# Minibinder mutations against the copper chaperone PCu(A)C

The target was the copper chaperone PCu(A)C from Erythrobacteraceae.

Target sequence: MGDGIFRLVGGTLALLAMMAVPSAAHHSFAMFDGEREIELAGTVREFQWANPHTWVQLDVTANGRSTMWSIEGRSPNVLARRGWNRLTLRPGDRVTLTVHPLKDGRPGGAIISVRFADGRVLNADTPTAVDTNEEGPR

Starting binder sequence: SLEVRVKASKKGVESVEVEGLNSSVEEVLIDFSKYKDENGNEMLHVEVEVELKNGKIKYAEKSFPLGEDPQEFTFTVDLDNQ

Predicted structure:
């Protein structure tokens, strides 16, 4: 359940002197290759509906070998706006995930969408191909 | 770039300021959620979605540690208009 939301509609230019003393835990999307999309067909082993990010543990079997992929998703608030809930993926579901893979080749990525066995597709990210996450203060 | 400044403590978010809005921006949505990290520290997770008039959506997110006294946290969202 979301803890809060602030909405601002319309474009108004505001100039404010910034006084920041940040000490922040950084999450960077730079580890994901935003220029690549791959499909991963597998069986859901776990769907973690938690803040700050959701996670899918996907068991991908090819040529008799099973590899566990850890796929990061947006927060529950963001996914809920896209039609997800804590029951959208269940252990045992056979799905195909489209993801931005990790640049370093480990079995992981950031979810773009899920295709279910019946062919229904549910989006997990916006249509922009590249998300940037700014590191903390300068 | 769009700059987001949040003033918050363990008691909650006190203020949110947004700088760098321009005529290309249709809507800004800012989500706040709290969680505890693996060491038990209270954290504020901030997610920003910016809808541009050309239909593009830009995102940024960041987590900040919360204390008893309010602190200001800042981060930016790149509004690539190309």
């Amino acid at each position: 359940m979301g803890d809060g939301i602030f909405r601002l509609v319309g474009g108004t230019l505001a100039l404010l002197a910034m006084m920041a003393v940040p000490s922040a835990a950084h999450h960077s999307f730079a580890m994901f290759d935003g220029e690549r999309e791959i499909e991963l067909a597998g069986t859901v082993r776990e769907f973690q509906w938690a803040n700050p990010h959701t996670w899918v543990q996907l068991d991908v079997t090819a040529n008799g070998r099973s590899t566990m992929w850890s796929i990061e998703g947006r927060s529950p608030n963001v996914l809920a706006r896209r039609g997800w809930n804590r029951l959208t993926l269940r252990p045992g579901d056979r799905v195909t995930l489209t993801v931005h893979p990790l640049k370093d080749g480990r079995p992981g990525g950031a979810i773009i969408s899920v295709r279910f066995a019946d062919g229904r597709v549910l989006n997990a990210d916006t249509p922009t191909a590249v998300d940037t996450n700014e590191e903390g203060p300068r | 770039s769009l700059e987001v400044r949040v003033k918050a403590s363990k008691k909650g978010v006190e203020s949110v300021e947004v700088e760098g809005l321009n005529s290309s921006v249709e809507e800004v949505l800012i989500d706040f959620s709290k969680y505890k990290d693996e060491n038990g520290n209270e954290m504020l997770h901030v997610e920003v979605e910016v809808e541009l008039k050309n239909g593009k959506i830009k995102y940024a997110e960041k987590s900040f540690p919360l204390g008893e006294d309010p602190q200001e946290f800042t981060f930016t969202v790149d509004l690539d208009n190309q």

All structures and binding outcomes were computed, not measured.

## Arg5Ile, Leu21Ser, Tyr35Met

In the starting binder, Leu21 rested against target Leu8, Tyr35 lay against target Asn51 and Pro52, and Arg5 had no consistent partner. Provided these mutations were present, the binder's hold was predicted to loosen sharply. The candidate could not be placed reliably, perhaps because it had given up both a hydrophobic contact and an aromatic ring.

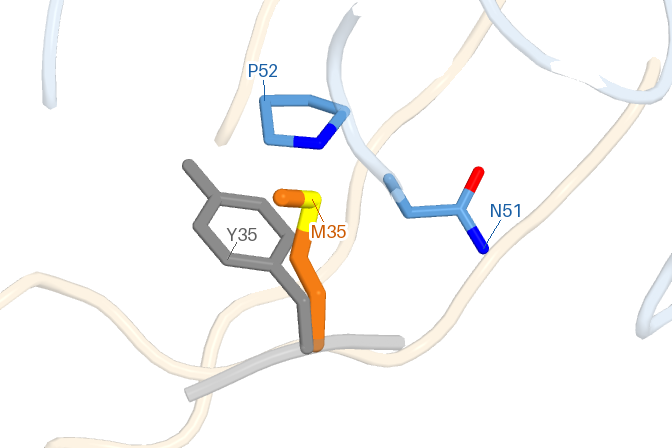
Tyr35Met overlaid on the baseline pose, with the old side chain gray, the new one orange, and target Asn51 and Pro52 blue. Here and below, any dashes link polar atoms that lie close in one sampled model; the description keeps to bonds found in a majority of the models.

## Glu26Ala, Leu29Ala, Glu72Lys

Binder Glu26 shared a backbone hydrogen bond with target Gly10, Leu29 touched target Arg7, and Glu72 grazed target Val21. Checked in silico, the set looked like a major downgrade. Its binding mode was uncertain. Alanine can keep backbone bonds, so lost packing or reduced negative charge seemed the likelier cause.

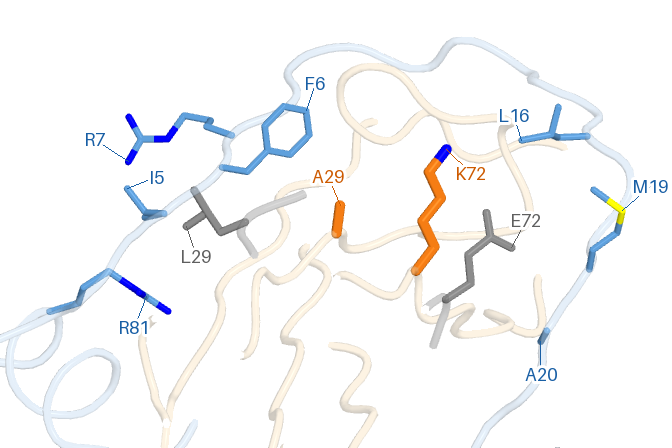
Leu29Ala and Glu72Lys overlaid on the baseline pose, near target Arg7, Met19 and Arg81.

## Ile30Leu, Asp31Glu, Tyr59Asp

Binder Ile30 met target Phe6 through both backbone and packing, while Asp31 touched target Ile5 and Asn77 and salt-bridged Arg81. Binder Tyr59 leaned on target Arg74 and Asp131. In a word, the prediction was worse. No dependable pose emerged to show whether the subtle shape changes or the lost ring mattered.

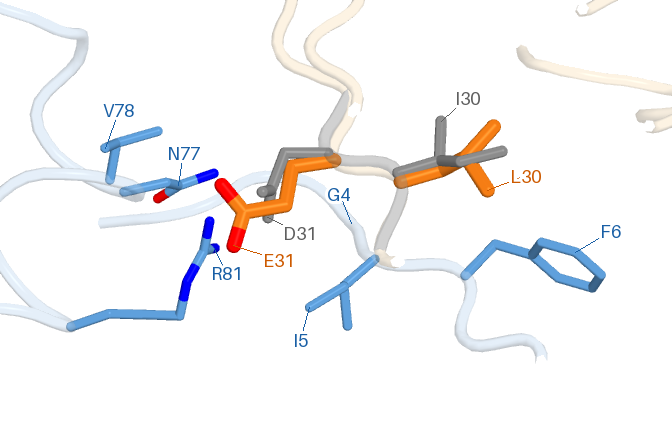
Asp31Glu and Ile30Leu overlaid on the baseline pose, with target Phe6, Asn77 and Arg81.

## Ser33Gly, Lys62Glu, Pro65Thr

Binder Ser33 hydrogen-bonded to target Asn51, Lys62 touched target Ala24, and Pro65 had no lasting contact. With these mutations present, the hold was predicted to tighten, and the candidate became the baseline.

Binder Glu62 nestled against target His26 and hydrogen-bonded to it, Gly33 only brushed target Asn51, and Thr65 stayed unengaged. As the pose moved, binder Phe32 gained a backbone bond to target Asn77 and Phe73 reached target Pro22, while binder Val16 and Glu26 released target Phe6 and Gly10, respectively. A carboxylate is a plausible partner for histidine, but no mutation could be credited alone.

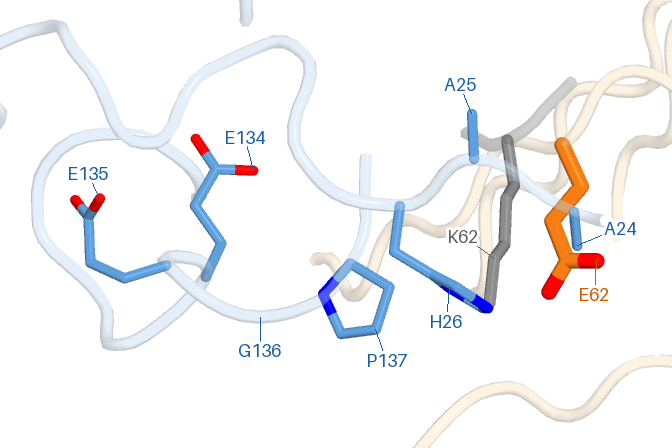
Lys62Glu beside target Ala24, Ala25 and His26.

## Leu29Asp, Phe32Tyr, Glu47Gln

Binder Leu29 now lay against target Arg81, and the Phe32 backbone bonded to target Asn77. Binder Glu47 hydrogen-bonded to target Ser75 and touched Val78. Checked computationally, this looked like a steep downgrade. There was no trustworthy pose; charging a packing position, adding a hydroxyl or neutralizing an acid could each have contributed.

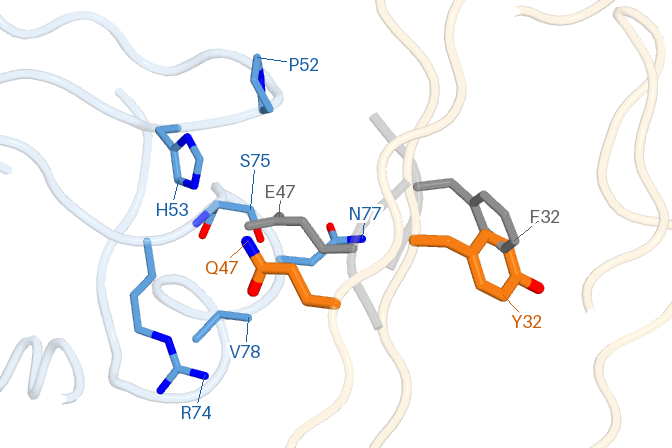
Glu47Gln and Phe32Tyr with target Ser75, Asn77 and Val78.

## Ile57Leu, Tyr59Ser, Glu61Gly

Binder Ile57 skimmed target Thr126, Tyr59 touched target Arg74, and Glu61 lay hydrogen-bonded against target His53. Summed up briefly, the prediction was much worse. The complex was poorly defined. Glycine removes the side chain that met the histidine and tends to destabilize strands, which may have been part of the cost.

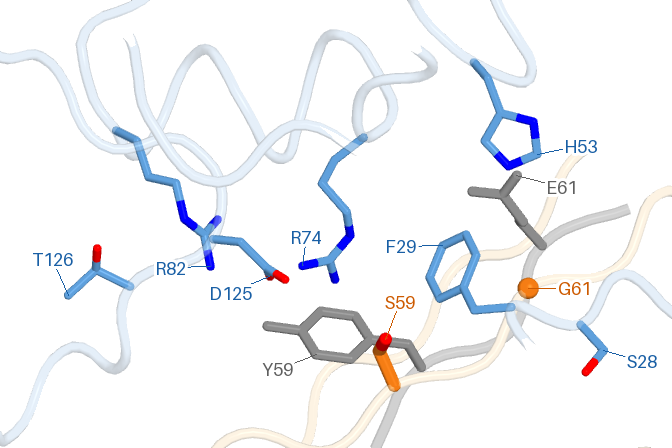
Glu61Gly and Tyr59Ser with target Phe29, His53 and Arg74.

## Leu29Ile

Binder Leu29, in the third strand, rested on target Arg81. Provided isoleucine took its place, the hold was expected to tighten, and the mutation joined the baseline. Ile29 kept that contact, while the pose adjusted and the backbone of binder Thr76 bonded to target Asn133. Beta-branched residues favor strands, so isoleucine may have steadied the strand that paired with the target.

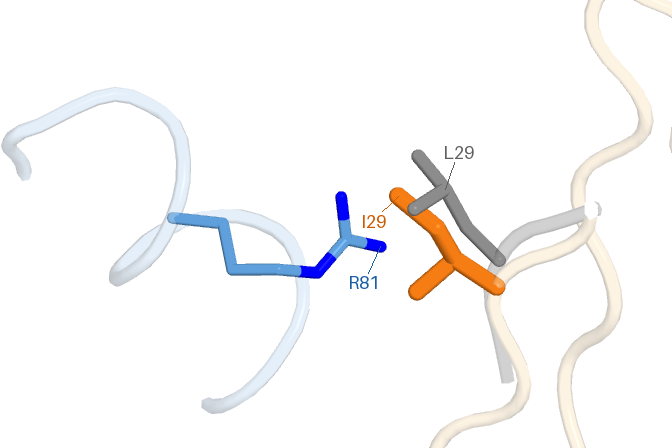
Leu29Ile beside target Arg81.

## Glu49Asp, Phe64Trp, Gln82Leu

Binder Glu49 formed salt bridges with target Arg74, Arg81 and Arg82, Phe64 touched target Ala24, and Gln82 grazed target Val130. The in silico check pointed to a downgrade.

Binder Trp64 kept the alanine contact and Leu82 had no stable partner, but Asp49 bridged only target Arg74 and Arg82. In the altered pose, binder Thr76 and Asp78 lost their backbone bonds to target Asn133. The acid's shorter reach was one possible cause.

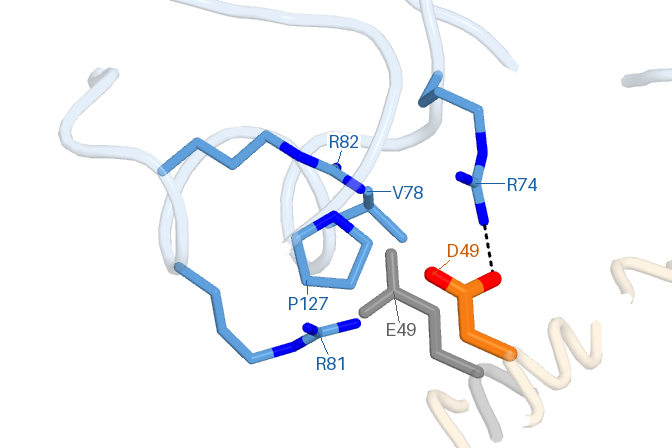
Glu49Asp among target Arg74, Arg81 and Arg82.

## Glu47Asp

Binder Glu47, in the fourth strand, hydrogen-bonded to target Ser75 and touched Val78. If I had to sum up the predicted effect in a word, it would be neutral, and the baseline stood. Asp47 kept both contacts in a shifted pose and added a salt bridge to target Arg74. The contacts did not explain why that brought no gain.

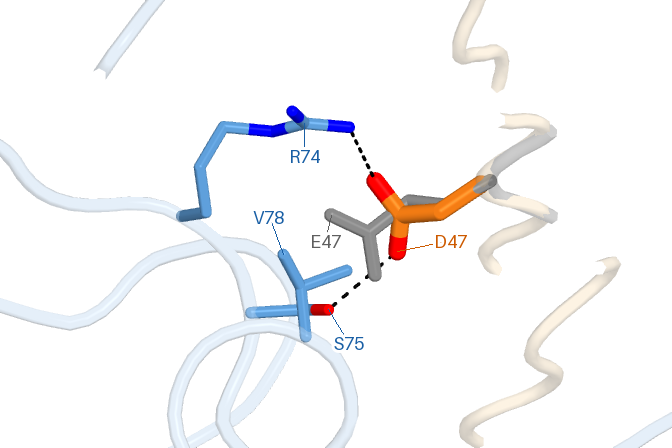
Glu47Asp with target Arg74, Ser75 and Val78, the old binder overlaid on the new pose.

## Tyr35Phe, Ile57Lys, Ser63Trp

Binder Tyr35 lay against target Asn51 and Pro52, Ile57 brushed target Asp131, and Ser63 paired backbones with target Ala25. With these mutations in place, the modelled hold loosened greatly. No reliable arrangement emerged. Bulky tryptophan might have crowded the backbone pairing, though the lost hydroxyl and added positive charge were also suspects.

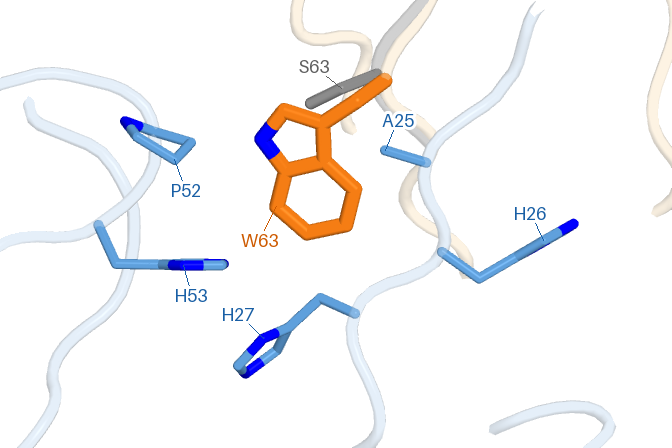
Ser63Trp overlaid on the baseline pose, near target Ala25, His27 and Pro52.

## Tyr35Phe, Glu47Phe, Glu49Gln

Binder Tyr35 touched target Asn51 and Pro52, Glu47 engaged target Ser75 and Val78, and Glu49 bridged target Arg74, Arg81 and Arg82. Checked in silico, the candidate looked like a severe downgrade. Its placement was unresolved, plausibly because acids facing the arginine cluster had been removed.

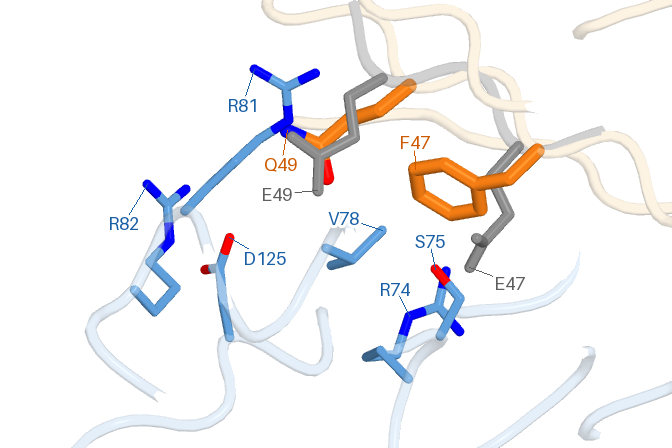
Glu47Phe and Glu49Gln with target Arg74, Ser75, Arg81 and Arg82.

## Glu47Ile, Glu49Asp, Glu72Ala

Binder Glu47 bonded to target Ser75 and Glu49 to the target's arginine cluster, while Glu72 had no regular partner. In short, the computed result was far worse. The pose was too uncertain to read, but isoleucine cannot make the side-chain bond to serine, and the shortened acid may have compounded that loss.

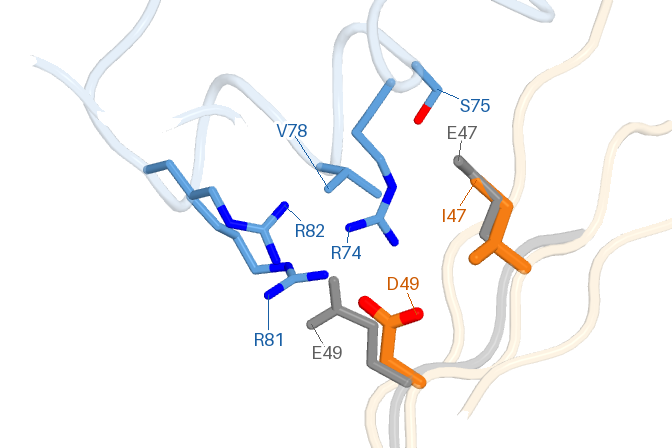
Glu49Asp and Glu47Ile overlaid on the baseline pose, with target Arg74, Ser75, Arg81 and Arg82.

## Ile29Val, Tyr35Asp, Tyr59Gly

Binder Ile29 touched target Arg81, and Tyr35 target Asn51 and Pro52. Binder Tyr59 sat against target Phe29, Arg74 and Pro127 and paired backbones with Asp131. Provided these mutations were present, the hold was predicted to weaken drastically. No credible pose resulted. Every replacement was smaller, suggesting lost packing, and glycine may also have loosened the strand.

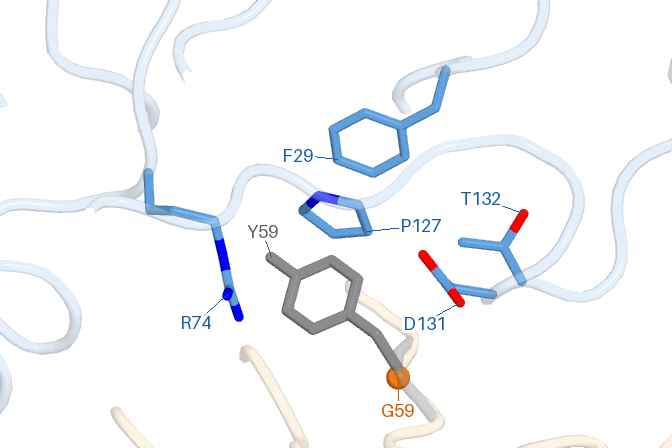
Tyr59Gly overlaid on the baseline pose, with target Phe29, Arg74, Pro127 and Asp131.

## Glu47Tyr

Binder Glu47, the partner of target Ser75 and Val78, was mutated alone. On computation, this looked like a large downgrade. The binder no longer had a well-defined placement. Since aspartate had been tolerated, the site probably wanted an acid, lacked room for a ring, or both.

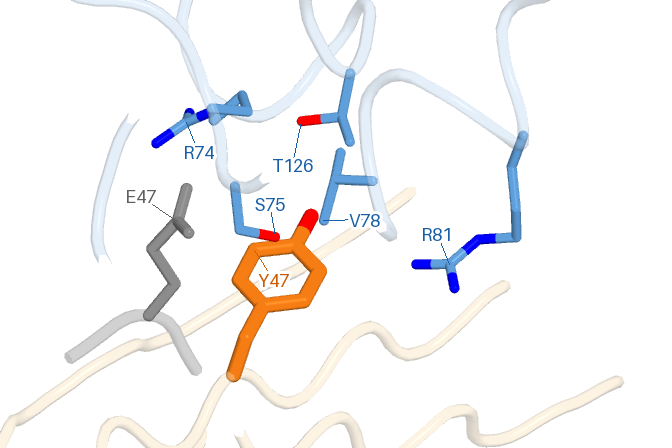
Glu47Tyr beside target Arg74, Ser75 and Val78.

## Glu49Lys, Ile57Lys, Tyr59His

Binder Glu49 bridged the target's arginines, Ile57 skimmed target Asp131, and Tyr59 contacted target Phe29, Arg74, Pro127 and Asp131. Put briefly, the prediction was much worse. No firm pose was found. Repulsion between binder Lys49 and the arginines seemed likely, although that mutation was not tested alone.

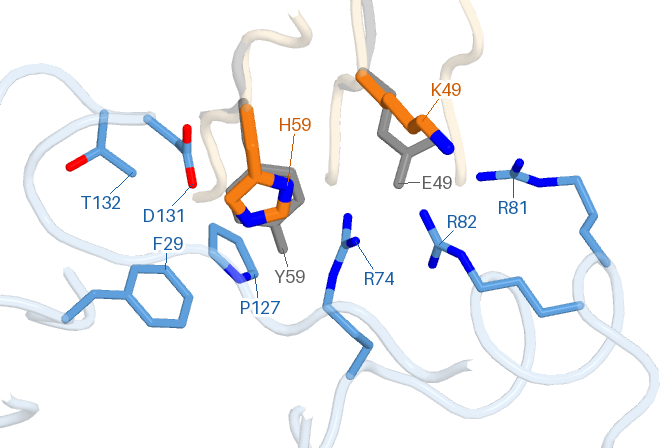
Tyr59His and Glu49Lys overlaid on the baseline pose, with target Arg74, Arg81, Arg82 and Pro127.

## Asn41Gln, Glu47Asp, Tyr59Pro

Binder Asn41 had no persistent contact, and Glu47 met target Ser75 and Val78. Binder Tyr59 lay against target Phe29, Arg74 and Pro127, with a backbone bond to Asp131. Given these mutations together, the hold was predicted to tighten, and the candidate became the baseline.

Binder Asp47 kept its contacts and added a salt bridge to target Arg74, Pro59 fitted against target Pro127 and Asp131, and Gln41 remained unengaged. The pose moved, bringing binder Val16 onto target Phe6 and Leu21 onto target Leu8 and Gly11, while binder Thr76 and Asp78 lost their backbone bonds to target Asn133. Because Glu47Asp alone had been neutral, the gain presumably involved the other mutations, perhaps through proline's compact, rigid ring.

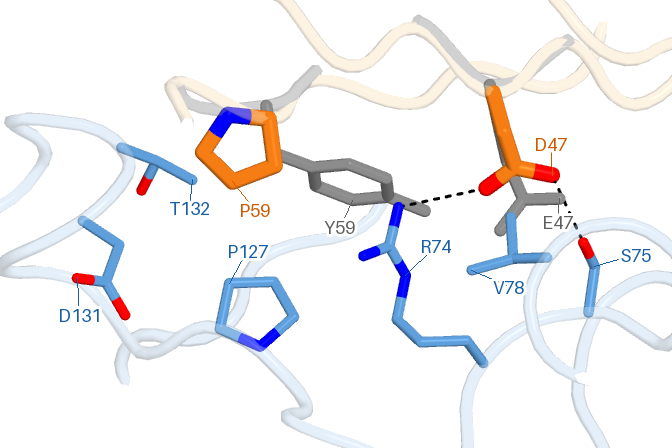
Tyr59Pro and Glu47Asp with target Arg74, Ser75, Pro127 and Asp131, the old binder overlaid on the new pose.

## Arg5Phe, Tyr35Leu, Gln71Lys

Binder Arg5 touched target Leu15, Tyr35 lay against target Asn51 and Pro52, and Gln71 had no consistent partner. Checked in silico, the set looked like a major downgrade.

Binder Phe5 lost the leucine contact, Leu35 kept the tyrosine's partners, and Lys71 grazed target Val21. Binder Lys34 also lost its backbone bond to target Asp3. These modest changes did not fully explain the drop, though leucine may fit against proline less well than a flat ring does.

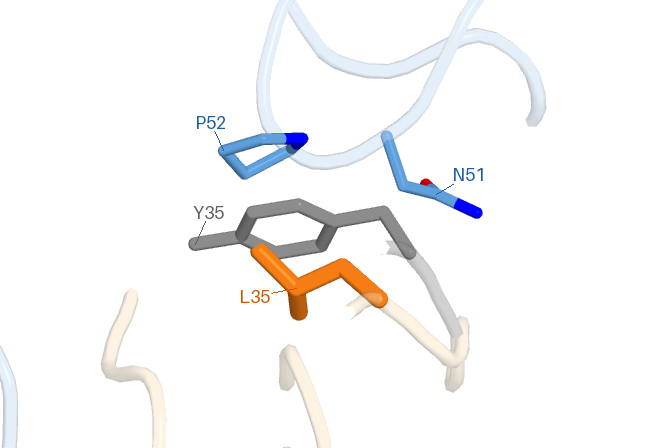
Tyr35Leu beside target Asn51 and Pro52.

## The final design and what the predictions favored

The best design carried Leu29Ile, Ser33Gly, Asn41Gln, Glu47Asp, Tyr59Pro, Lys62Glu and Pro65Thr. Its interface was confidently modelled, and it was predicted to bind far better than the start.

Final binder sequence: SLEVRVKASKKGVESVEVEGLNSSVEEVIIDFGKYKDENGQEMLHVDVEVELKNGKIKPAEESFTLGEDPQEFTFTVDLDNQ

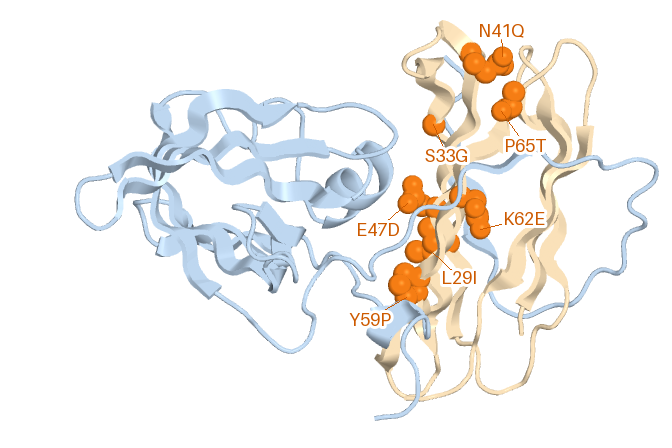
The final complex, with the target pale blue, the binder pale orange and the mutated side chains as orange spheres.

The predictions favored a binder whose strands paired with the target's backbone: binder 28, 30 and 32 with target Leu8, Phe6 and Gly4, and binder 63 and 65 with target Ala25 and Ser23. Hydrophobic side chains at binder 16, 18, 21 and 30 covered target Phe6 and Leu8, and isoleucine outperformed leucine at 29.

They also favored acids: binder Asp31, Asp47 and Glu49 faced the cluster of target Arg74, Arg81 and Arg82, while Glu61 and Glu62 bonded to target His53 and His26. Either acid served at binder 47, whereas glutamate reached further at 49. Tyrosine at 35 was retained against target Pro52, and position 59 accommodated tyrosine or proline.

The clearest thing to avoid was tyrosine at binder 47. On evidence from combined mutations only, the predictions also disfavored other uncharged residues there, shortening, neutralizing or reversing the acid at 49, replacing Tyr35, glycine at 59 or 61, and tryptophan at 63.